User: The target is Gar1, an H/ACA RNA-protein complex protein from Candidatus Thorarchaeota: MPECDILRRLGKVLHISKRGSVILRTDKTPPVGSRSIVLDKKAQEVGVIIDVFGPVKEPYVAIRPRRDFDTSKLVGQMLYLKKK

The starting antibody Fv, numbered sequentially along each chain, is: VH: EVQLVQSGAEVKKPGESLKISCKGSGYTFSDYFIGWVRQMPGKGLEWMGDIDLENSIITYSEKFKVQVTISADKSISTAYLQWSSLKASDTAMYYCARSTPEYYYGGGFALDYWGQGTLVTVSS VL: DIVMTQTPLSLSVTPGQPASISCRSSQSLPEGIGGAYLHWYLQKPGQSPQLLIYKASNRASGVPDRFSGSGSGTDFTLKISRVEAEDVGVYYCSQDDHDGATFGQGTKVEIK

Predicted complex (target, then binder):
């Protein structure tokens, strides 16, 4: 069955951590009760949200990239939350 | 269940090379990090670095960055810690331990399972 | 880099009495899902370390409920409500983040 790719803006990538996490800031806490999938602007899967931390209003979000994803191009790019 | 089994104790002389191992079982090895922790005789724990086995990313403590090499062979579920030229000051117990950043599996990089340790003695 | 300072460095406790160990970080530790990335380990004599508390306040599997962790920011505490003989050893806090980890210097707990 075809899926509807609804993209919600998450935030621009600030940096890639030493341990390889993709770090961004967002203005709304994302849903984190399950492994929320993160997409790039072409709707390609980047990875999953693994943590939300820092300030309540503009928290940091950590994303673990999927296997074989080249994160070197992500800094400054807008990432998106796959709904559902 | 989850086990990390390390290679046996080593007695070495200064200047010799050494590679010690940590074999994981009872879980999907490549889903986790393996970290290395040094404990010098009578001293506390020191985090040396870890390896993300899924993404092959190695992170070192600044103190150990040029002193050791962390690696792994995923086909045999084994991580390694190695020295190209041992010093007497490398005499210590070395532990491997498992972690993950993903909160679904516990998260926060907590070291939830530990190997039994490998005692490395470097003396003339 | 972040420095983790434990107090006291040594503690002698009468069996059945409470014990409290402090861990202070040189920088505020941000809270993630389920708490700050601050963990507690126990190394019993002659054994490998074992995880007691992860993310400040979560007990690891099999850890008795007499162990509890609390704190945020720069100040964290491990409490043992009633110390038992099997609780002897060295307790370490550690902080983790997406860039690495640091242990405190350890607190030796002995039975008096």
């Amino acid at each position: 069955m075809p899926e509807c790719d609804i993209l919600r803006r998450l935030g621009k990538v600030l940096h890639i951590s030493k341990r390889g996490s993709v770090i961004l800031r967002t203005d709304k806490t994302p849903p984190v009760g399950s492994r929320s999938i993160v997409l790039d602007k072409k709707a390609q899967e980047v990875g999953v949200i693994i943590d939300v931390f820092g300030p309540v209003k503009e928290p940091y979000v950590a994303i673990r990239p999927r296997r074989d994803f080249d994160t070197s191009k992500l800094v400054g790019q807008m990432l998106y939350l796959k709904k559902k | 269940e989850v086990q990390l089994v390390q290679s046996g104790a080593e007695v070495k002389k200064p200047g010799e090379s050494l590679k010690i191992s940590c074999k994981g079982s009872g879980y999907t090895f490549s889903d986790y990090f393996i970290g290395w922790v040094r404990q010098m005789p009578g001293k506390g724990l020191e985090w040396m670095g870890d390896i993300d086995l899924e993404n092959s990313i190695i992170t070192y403590s600044e103190k150990f960055k040029v002193q050791v090499t962390i690696s792994a062979d995923k086909s045999i579920s084994t991580a390694y810690l190695q020295w190209s030229s041992l010093k007497a000051s490398d005499t210590a117990m070395y532990y491997c331990a498992r972690s993950t950043p993903e909160y679904y599996y516990g998260g926060g990089f907590a070291l939830d399972y530990w190997g039994q340790g490998t005692l490395v003695t470097v003396s003339s | 880099d972040i420095v983790m300072t434990q107090t006291p460095l040594s503690l002698s406790v009468t069996p059945g009495q409470p014990a409290s160990i402090s861990c202070r970080s040189s920088q505020s530790l941000p809270e993630g899902i389920g708490g700050a990335y601050l963990h507690w380990y126990l190394q019993k004599p002659g054994q490998s370390p074992q995880l007691l508390i992860y993310k400040a306040s979560n007990r690891a599997s099999g850890v008795p409920d007499r162990f509890s962790g609390s704190g945020s920011g720069t100040d964290f505490t491990l409490k043992i409500s009633r110390v038992e003989a099997e609780d002897v050893g060295v307790y370490y806090c550690s902080q983790d983040d997406h860039d690495g980890a640091t242990f405190g210097q350890g607190t030796k707990v002995e039975i008096k």

All structures and binding changes here are computed predictions, not laboratory measurements.

Do you estimate that VL H98M with VL G100Y strengthens, weakens or preserves binding?

Reply: Weakens it greatly, by this estimate. VL H98 hydrogen-bonds to Gar1's S17, R19 and S21 and rests against its I23, F53 and A62, while the VL G100 backbone bonds to R19. The mutant has no reliable pose, so neither substitution can be singled out.

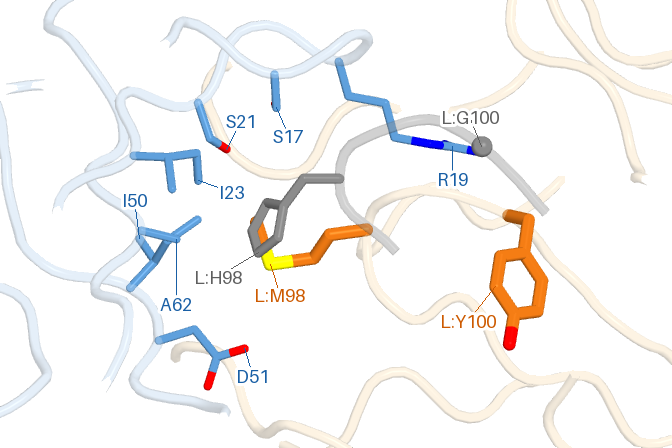
VL H98M and G100Y near Gar1 S17, R19 and S21, with old side chains gray, new ones orange and target residues blue. Throughout, dashed lines are the polar contacts of just the one model drawn; the text follows the consensus of the predictions, so the two can differ.

User: Do VH I57Q and VL A101Y push predicted affinity up or down?

Reply: Far down. VH I57 lies against Gar1's R19, which VL A101 only grazes. The new contacts are uncertain, but added polarity or bulk may disturb the arginine's surroundings.

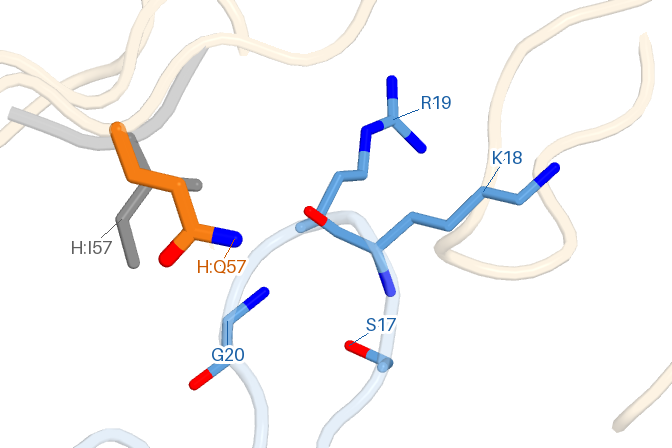
VH I57Q overlaid on the baseline pose, near Gar1 K18 and R19.

User: Do VH F33D and VL E31L make the modelled binder stickier?

Reply: No, much less sticky, with no dependable placement. Aspartate removes a ring that covers Gar1's R19. VL E31 bonds to the target's G54 through its backbone, so leucine's effect is harder to infer.

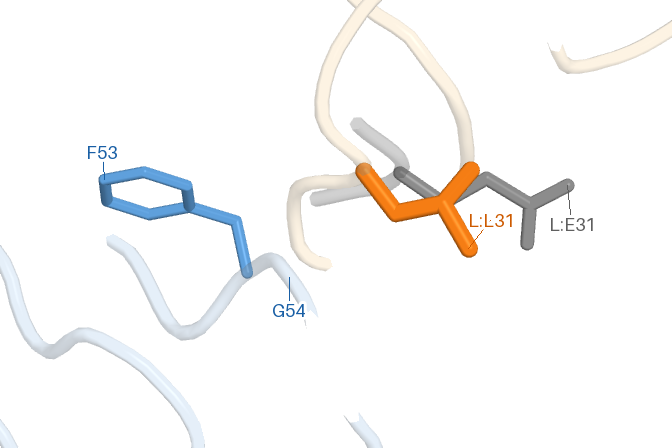
VL E31L overlaid on the baseline pose, near Gar1 F53 and G54.

User: What is your estimate for VH I57L with VH P101L?

Reply: Predicted binding weakens. VH I57 touches Gar1's R19, and VH P101 its I50. The mutant's pose is unresolved, but leucine keeps both sites hydrophobic, suggesting that shape or loop rigidity matters.

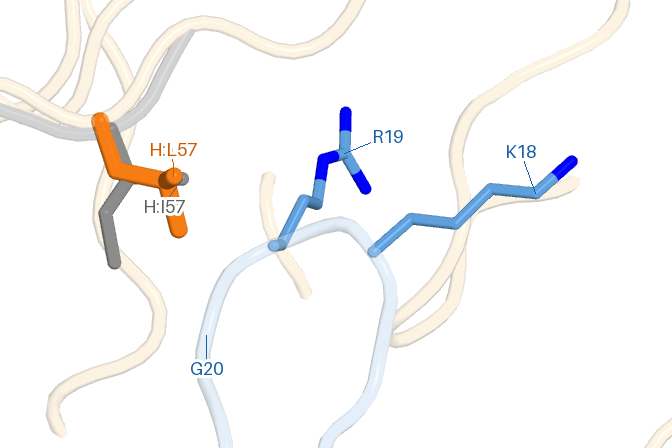
VH I57L beside Gar1 K18, R19 and G20.

User: Which way do VH T59W and VL E31I move affinity?

Reply: Sharply down, in the prediction. VH T59 hydrogen-bonds to Gar1's K18 backbone, and VL E31 pairs with its G54. Tryptophan lacks threonine's hydroxyl and may not fit, though no trustworthy pose confirms this.

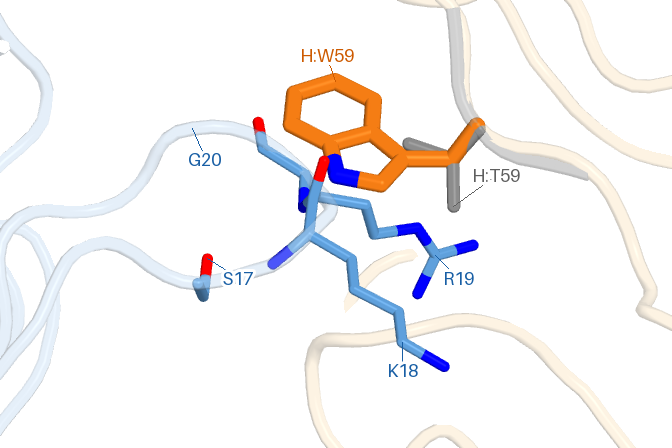
VH T59W overlaid on the baseline pose, near Gar1 K18 and R19.

User: Should VH D31R, VL P30L and VL D97A make it stickier?

Reply: No, far less sticky, as modelled. VL P30 rests on Gar1's F53, the VL D97 backbone bonds to its R19, and VH D31 skims its R64. With the new arrangement uncertain, altered loop shapes and repulsion between arginines are only possibilities.

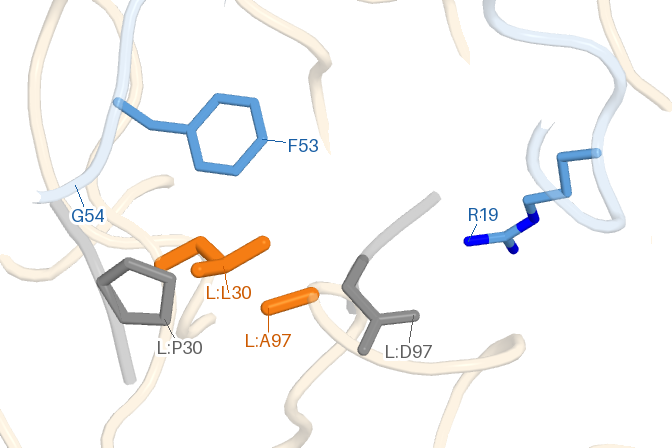
VL P30L and D97A overlaid on the baseline pose, near Gar1 R19 and F53.

User: Would you expect VL Y37R with VL H98L to strengthen, weaken or preserve binding?

Reply: Weaken it severely, by this estimate. VL Y37 hydrogen-bonds to Gar1's D51, and VL H98 nestles by its S21 and F53. Losing both rings may spoil the fit, but the mutant cannot be placed reliably.

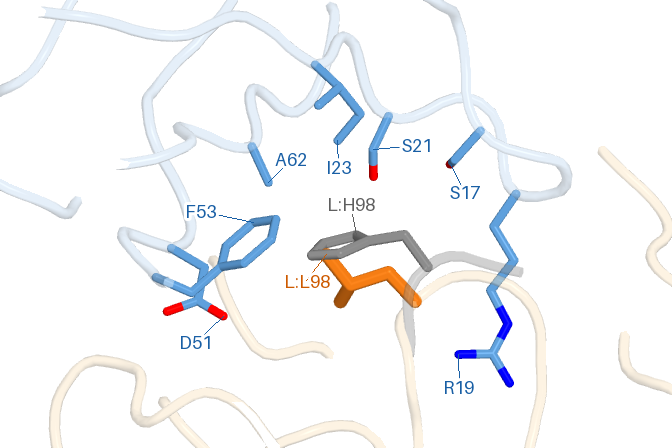
VL H98L among Gar1 S21, I23, F53 and A62.

User: Does affinity go up or down with VH Y105V, VL G32F and VL H98F?

Reply: Up, by prediction, making this the baseline. VL F32 packs against Gar1's D51 and F53, which glycine hardly reaches. VL F98 keeps histidine's backbone bonds and touches the target's S21, I50 and A62, without the S21 hydrogen bond. VH position 105 makes no lasting contact either way. The aromatic packing plausibly outweighs losing VH F33's contact with R19 and VH E102's salt bridge to R35 on the target.

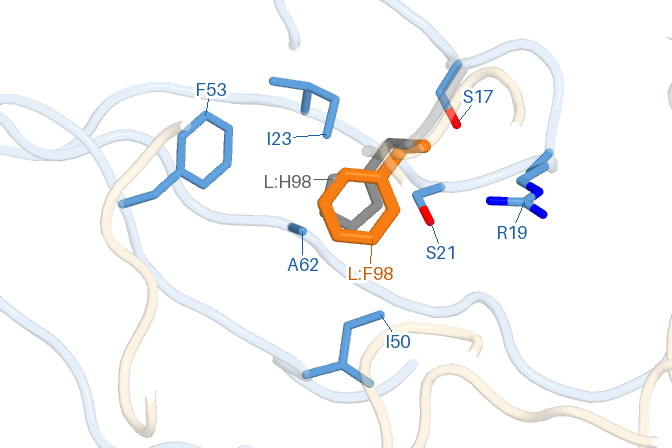
VL H98F among Gar1 S21, I50, F53 and A62.

User: Is the binder stickier with VH I57F and VL D99G?

Reply: No, it is predicted to be much less sticky. VH I57 contacts Gar1's R19, and VL D99 hydrogen-bonds to its K18 backbone. Glycine removes that bonding side chain and phenylalanine may crowd R19, though no clear pose emerges.

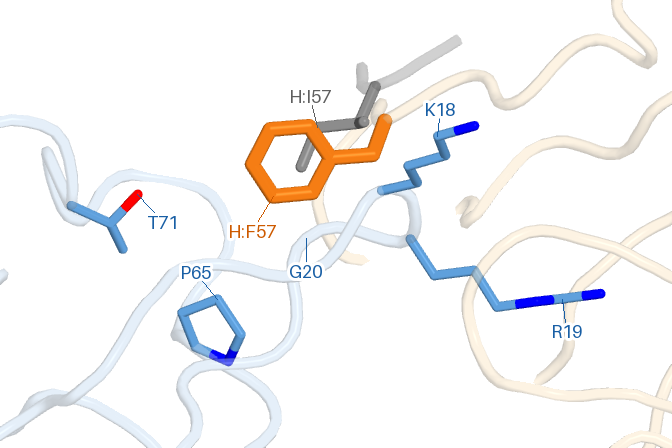
VH I57F near Gar1 K18, R19 and P65.

User: How do you estimate VH E54Y with VH F109Y affects binding?

Reply: It strengthens greatly, by this estimate, and both join the baseline. VH Y54 trades a salt bridge with Gar1's R64 for packing along R64, R66 and R67 and a hydrogen bond to R67's backbone. Aromatic rings suit arginine's long, flat-tipped side chain, which may explain the gain. VH S30 and VH D31 add bonds to that stretch. VH Y109 keeps phenylalanine's contact with the target's R19 and could contribute too.

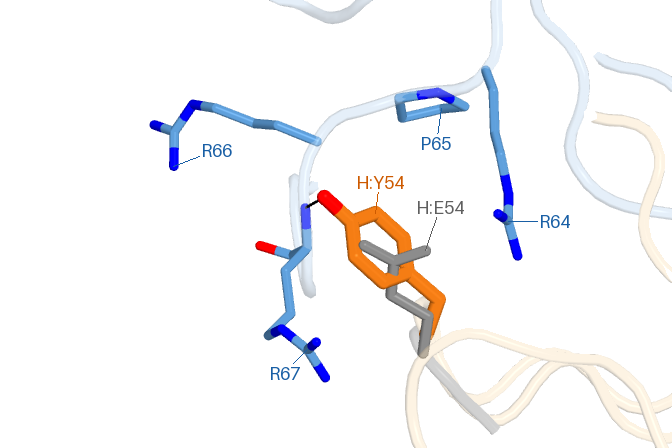
VH E54Y beside Gar1 R64, P65, R66 and R67.

User: Do VL E31A and VL D96L push affinity up or down?

Reply: Down, as computed. VL L96 loses aspartate's salt bridge to Gar1's R19, a likely cost, and VL G100 loses its bond there too. VL A31 gains a backbone bond to the target's G54, which glutamate only brushes in this baseline, but apparently that cannot compensate.

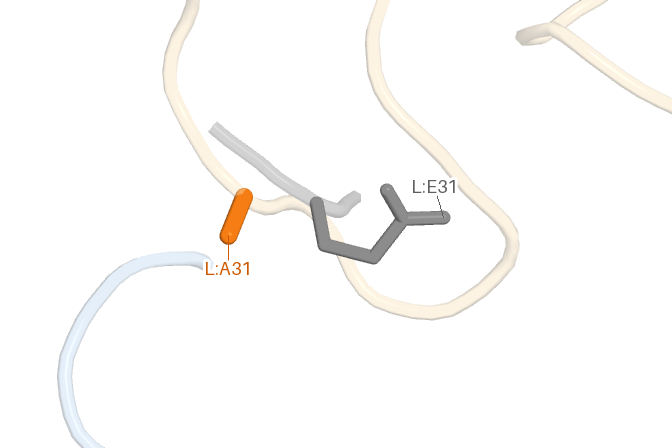
VL E31A, with no Gar1 residue close enough to draw.

User: Do VH Y104L and VL G100Y add stickiness?

Reply: No, predicted stickiness falls steeply. VH L104 loses tyrosine's contact with Gar1's S34, and VL Y100 loses glycine's backbone bond to its R19. Both mutants carrying VL G100Y fare badly, suggesting that this spot has little room for a ring.

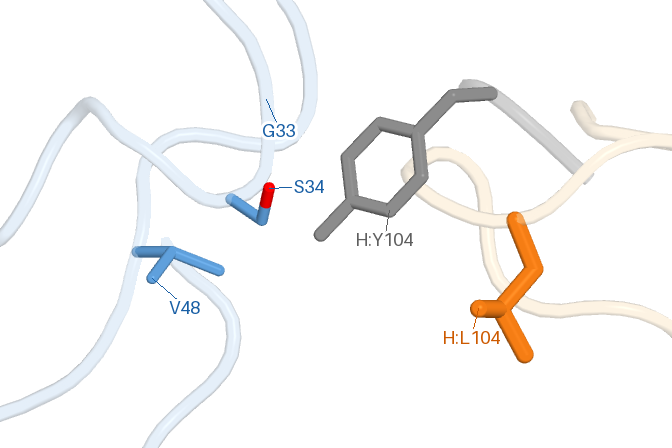
VH Y104L near Gar1 G33, S34 and V48.

User: Does VH N55M with VL D99L strengthen, weaken or preserve binding?

Reply: Weakens it greatly, by this estimate. VH N55 and VL D99 hydrogen-bond to Gar1's backbone at P65 and K18, respectively. The new pose is uncertain, but these hydrophobic side chains are unlikely to replace those bonds.

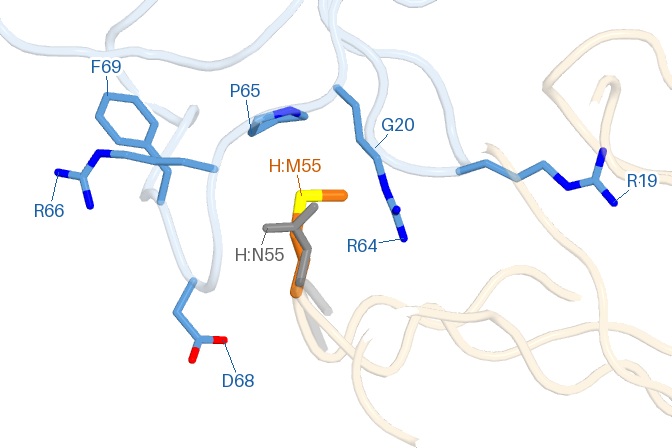
VH N55M overlaid on the baseline pose, near Gar1 R64, P65 and R66.

User: Where do VH T100N and VH V105Y take affinity?

Reply: Up, in the prediction, so both are kept, restoring the original VH Y105. Direct contacts don't explain it: before and after, VH position 100 only grazes Gar1's R64 and VH position 105 has no steady partner. The effect may be indirect, since VL E31 and VL I33 gain backbone bonds to the target's G54 and V52, while VL I33 gives up one to D51.

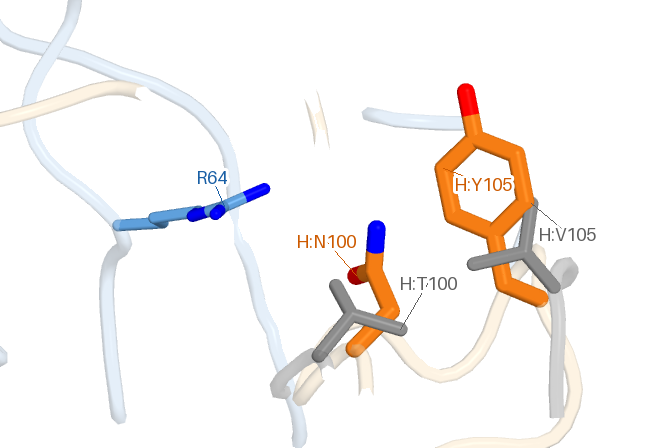
VH T100N and V105Y, shown with Gar1 R64.

User: Do VH D31G and VL F32Y make it stickier?

Reply: No, about equally sticky as modelled, so the baseline stays. VL Y32 preserves the packing against Gar1's D51 and F53. VH G31 keeps the backbone bond to its R64 but drops the salt bridge to R67. Other contacts with R67 and R19 also go, perhaps offset by new packing on the target's P65 and I50.

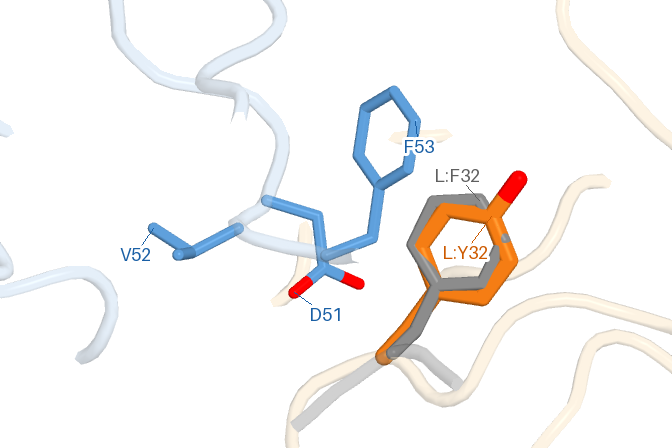
VL F32Y beside Gar1 D51, V52 and F53.

User: What is your binding estimate for VH D50S with VL F32W?

Reply: Much weaker, by this estimate. VH S50 loses aspartate's salt bridge to Gar1's R19. VL W32 adds the target's V52 and A62 to phenylalanine's contacts, so the missing charge seems the likelier cause, though tryptophan's bulk may also hurt.

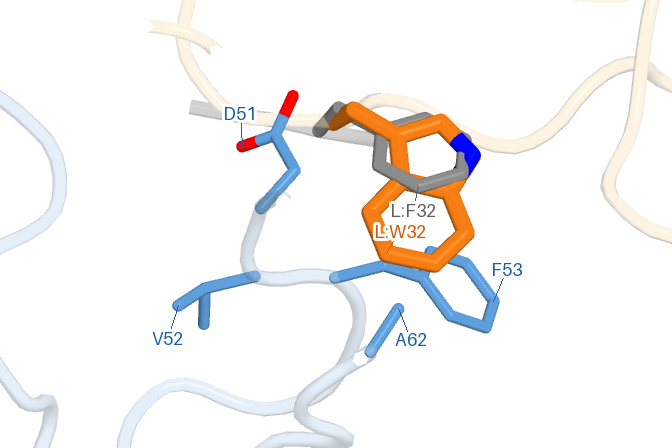
VL F32W against Gar1 D51, V52, F53 and A62.

User: Which design comes out best, and what does this target want?

Reply: The best carries VH E54Y, T100N and F109Y with VL G32F and H98F, and is predicted to bind far better than the start: VH: EVQLVQSGAEVKKPGESLKISCKGSGYTFSDYFIGWVRQMPGKGLEWMGDIDLYNSIITYSEKFKVQVTISADKSISTAYLQWSSLKASDTAMYYCARSNPEYYYGGGYALDYWGQGTLVTVSS VL: DIVMTQTPLSLSVTPGQPASISCRSSQSLPEFIGGAYLHWYLQKPGQSPQLLIYKASNRASGVPDRFSGSGSGTDFTLKISRVEAEDVGVYYCSQDDFDGATFGQGTKVEIK

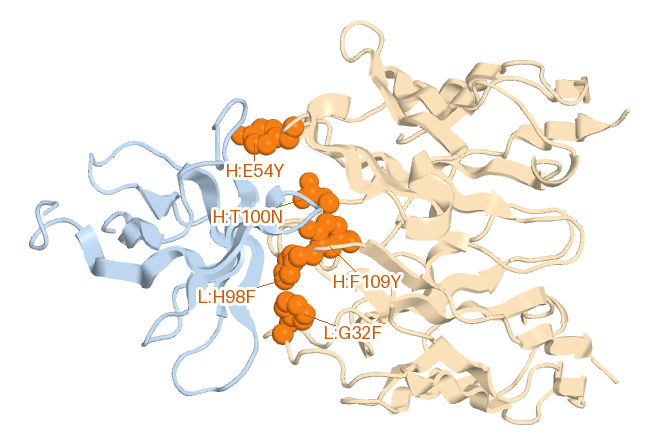
The final complex, with Gar1 pale blue, the binder pale orange and side chains that differ from the start as orange spheres.

The predictions favor enclosing Gar1's R19 with acids at VH D50 and VL D96 and close packing from VH F33, I57 and Y109. The backbone of VL residues 97, 98 and 100 also bonds to that arginine, while the small polar VH T59 and VL D99 hold the target's K18 backbone.

Along Gar1's R64 to R67, they favor an aromatic VH Y54 supported by acidic VH D52 and E102 and polar VH N55. Around its D51 and F53, they favor rings: VL Y37, VL F98, and phenylalanine or tyrosine at VL 32.

Because substitutions always come in groups, each preference is an inference. Still, the predictions argue against neutralizing the acids around Gar1's R19, crowding VL G100, putting aliphatic side chains at VL 98, or removing the polar side chains that bond to the target's backbone.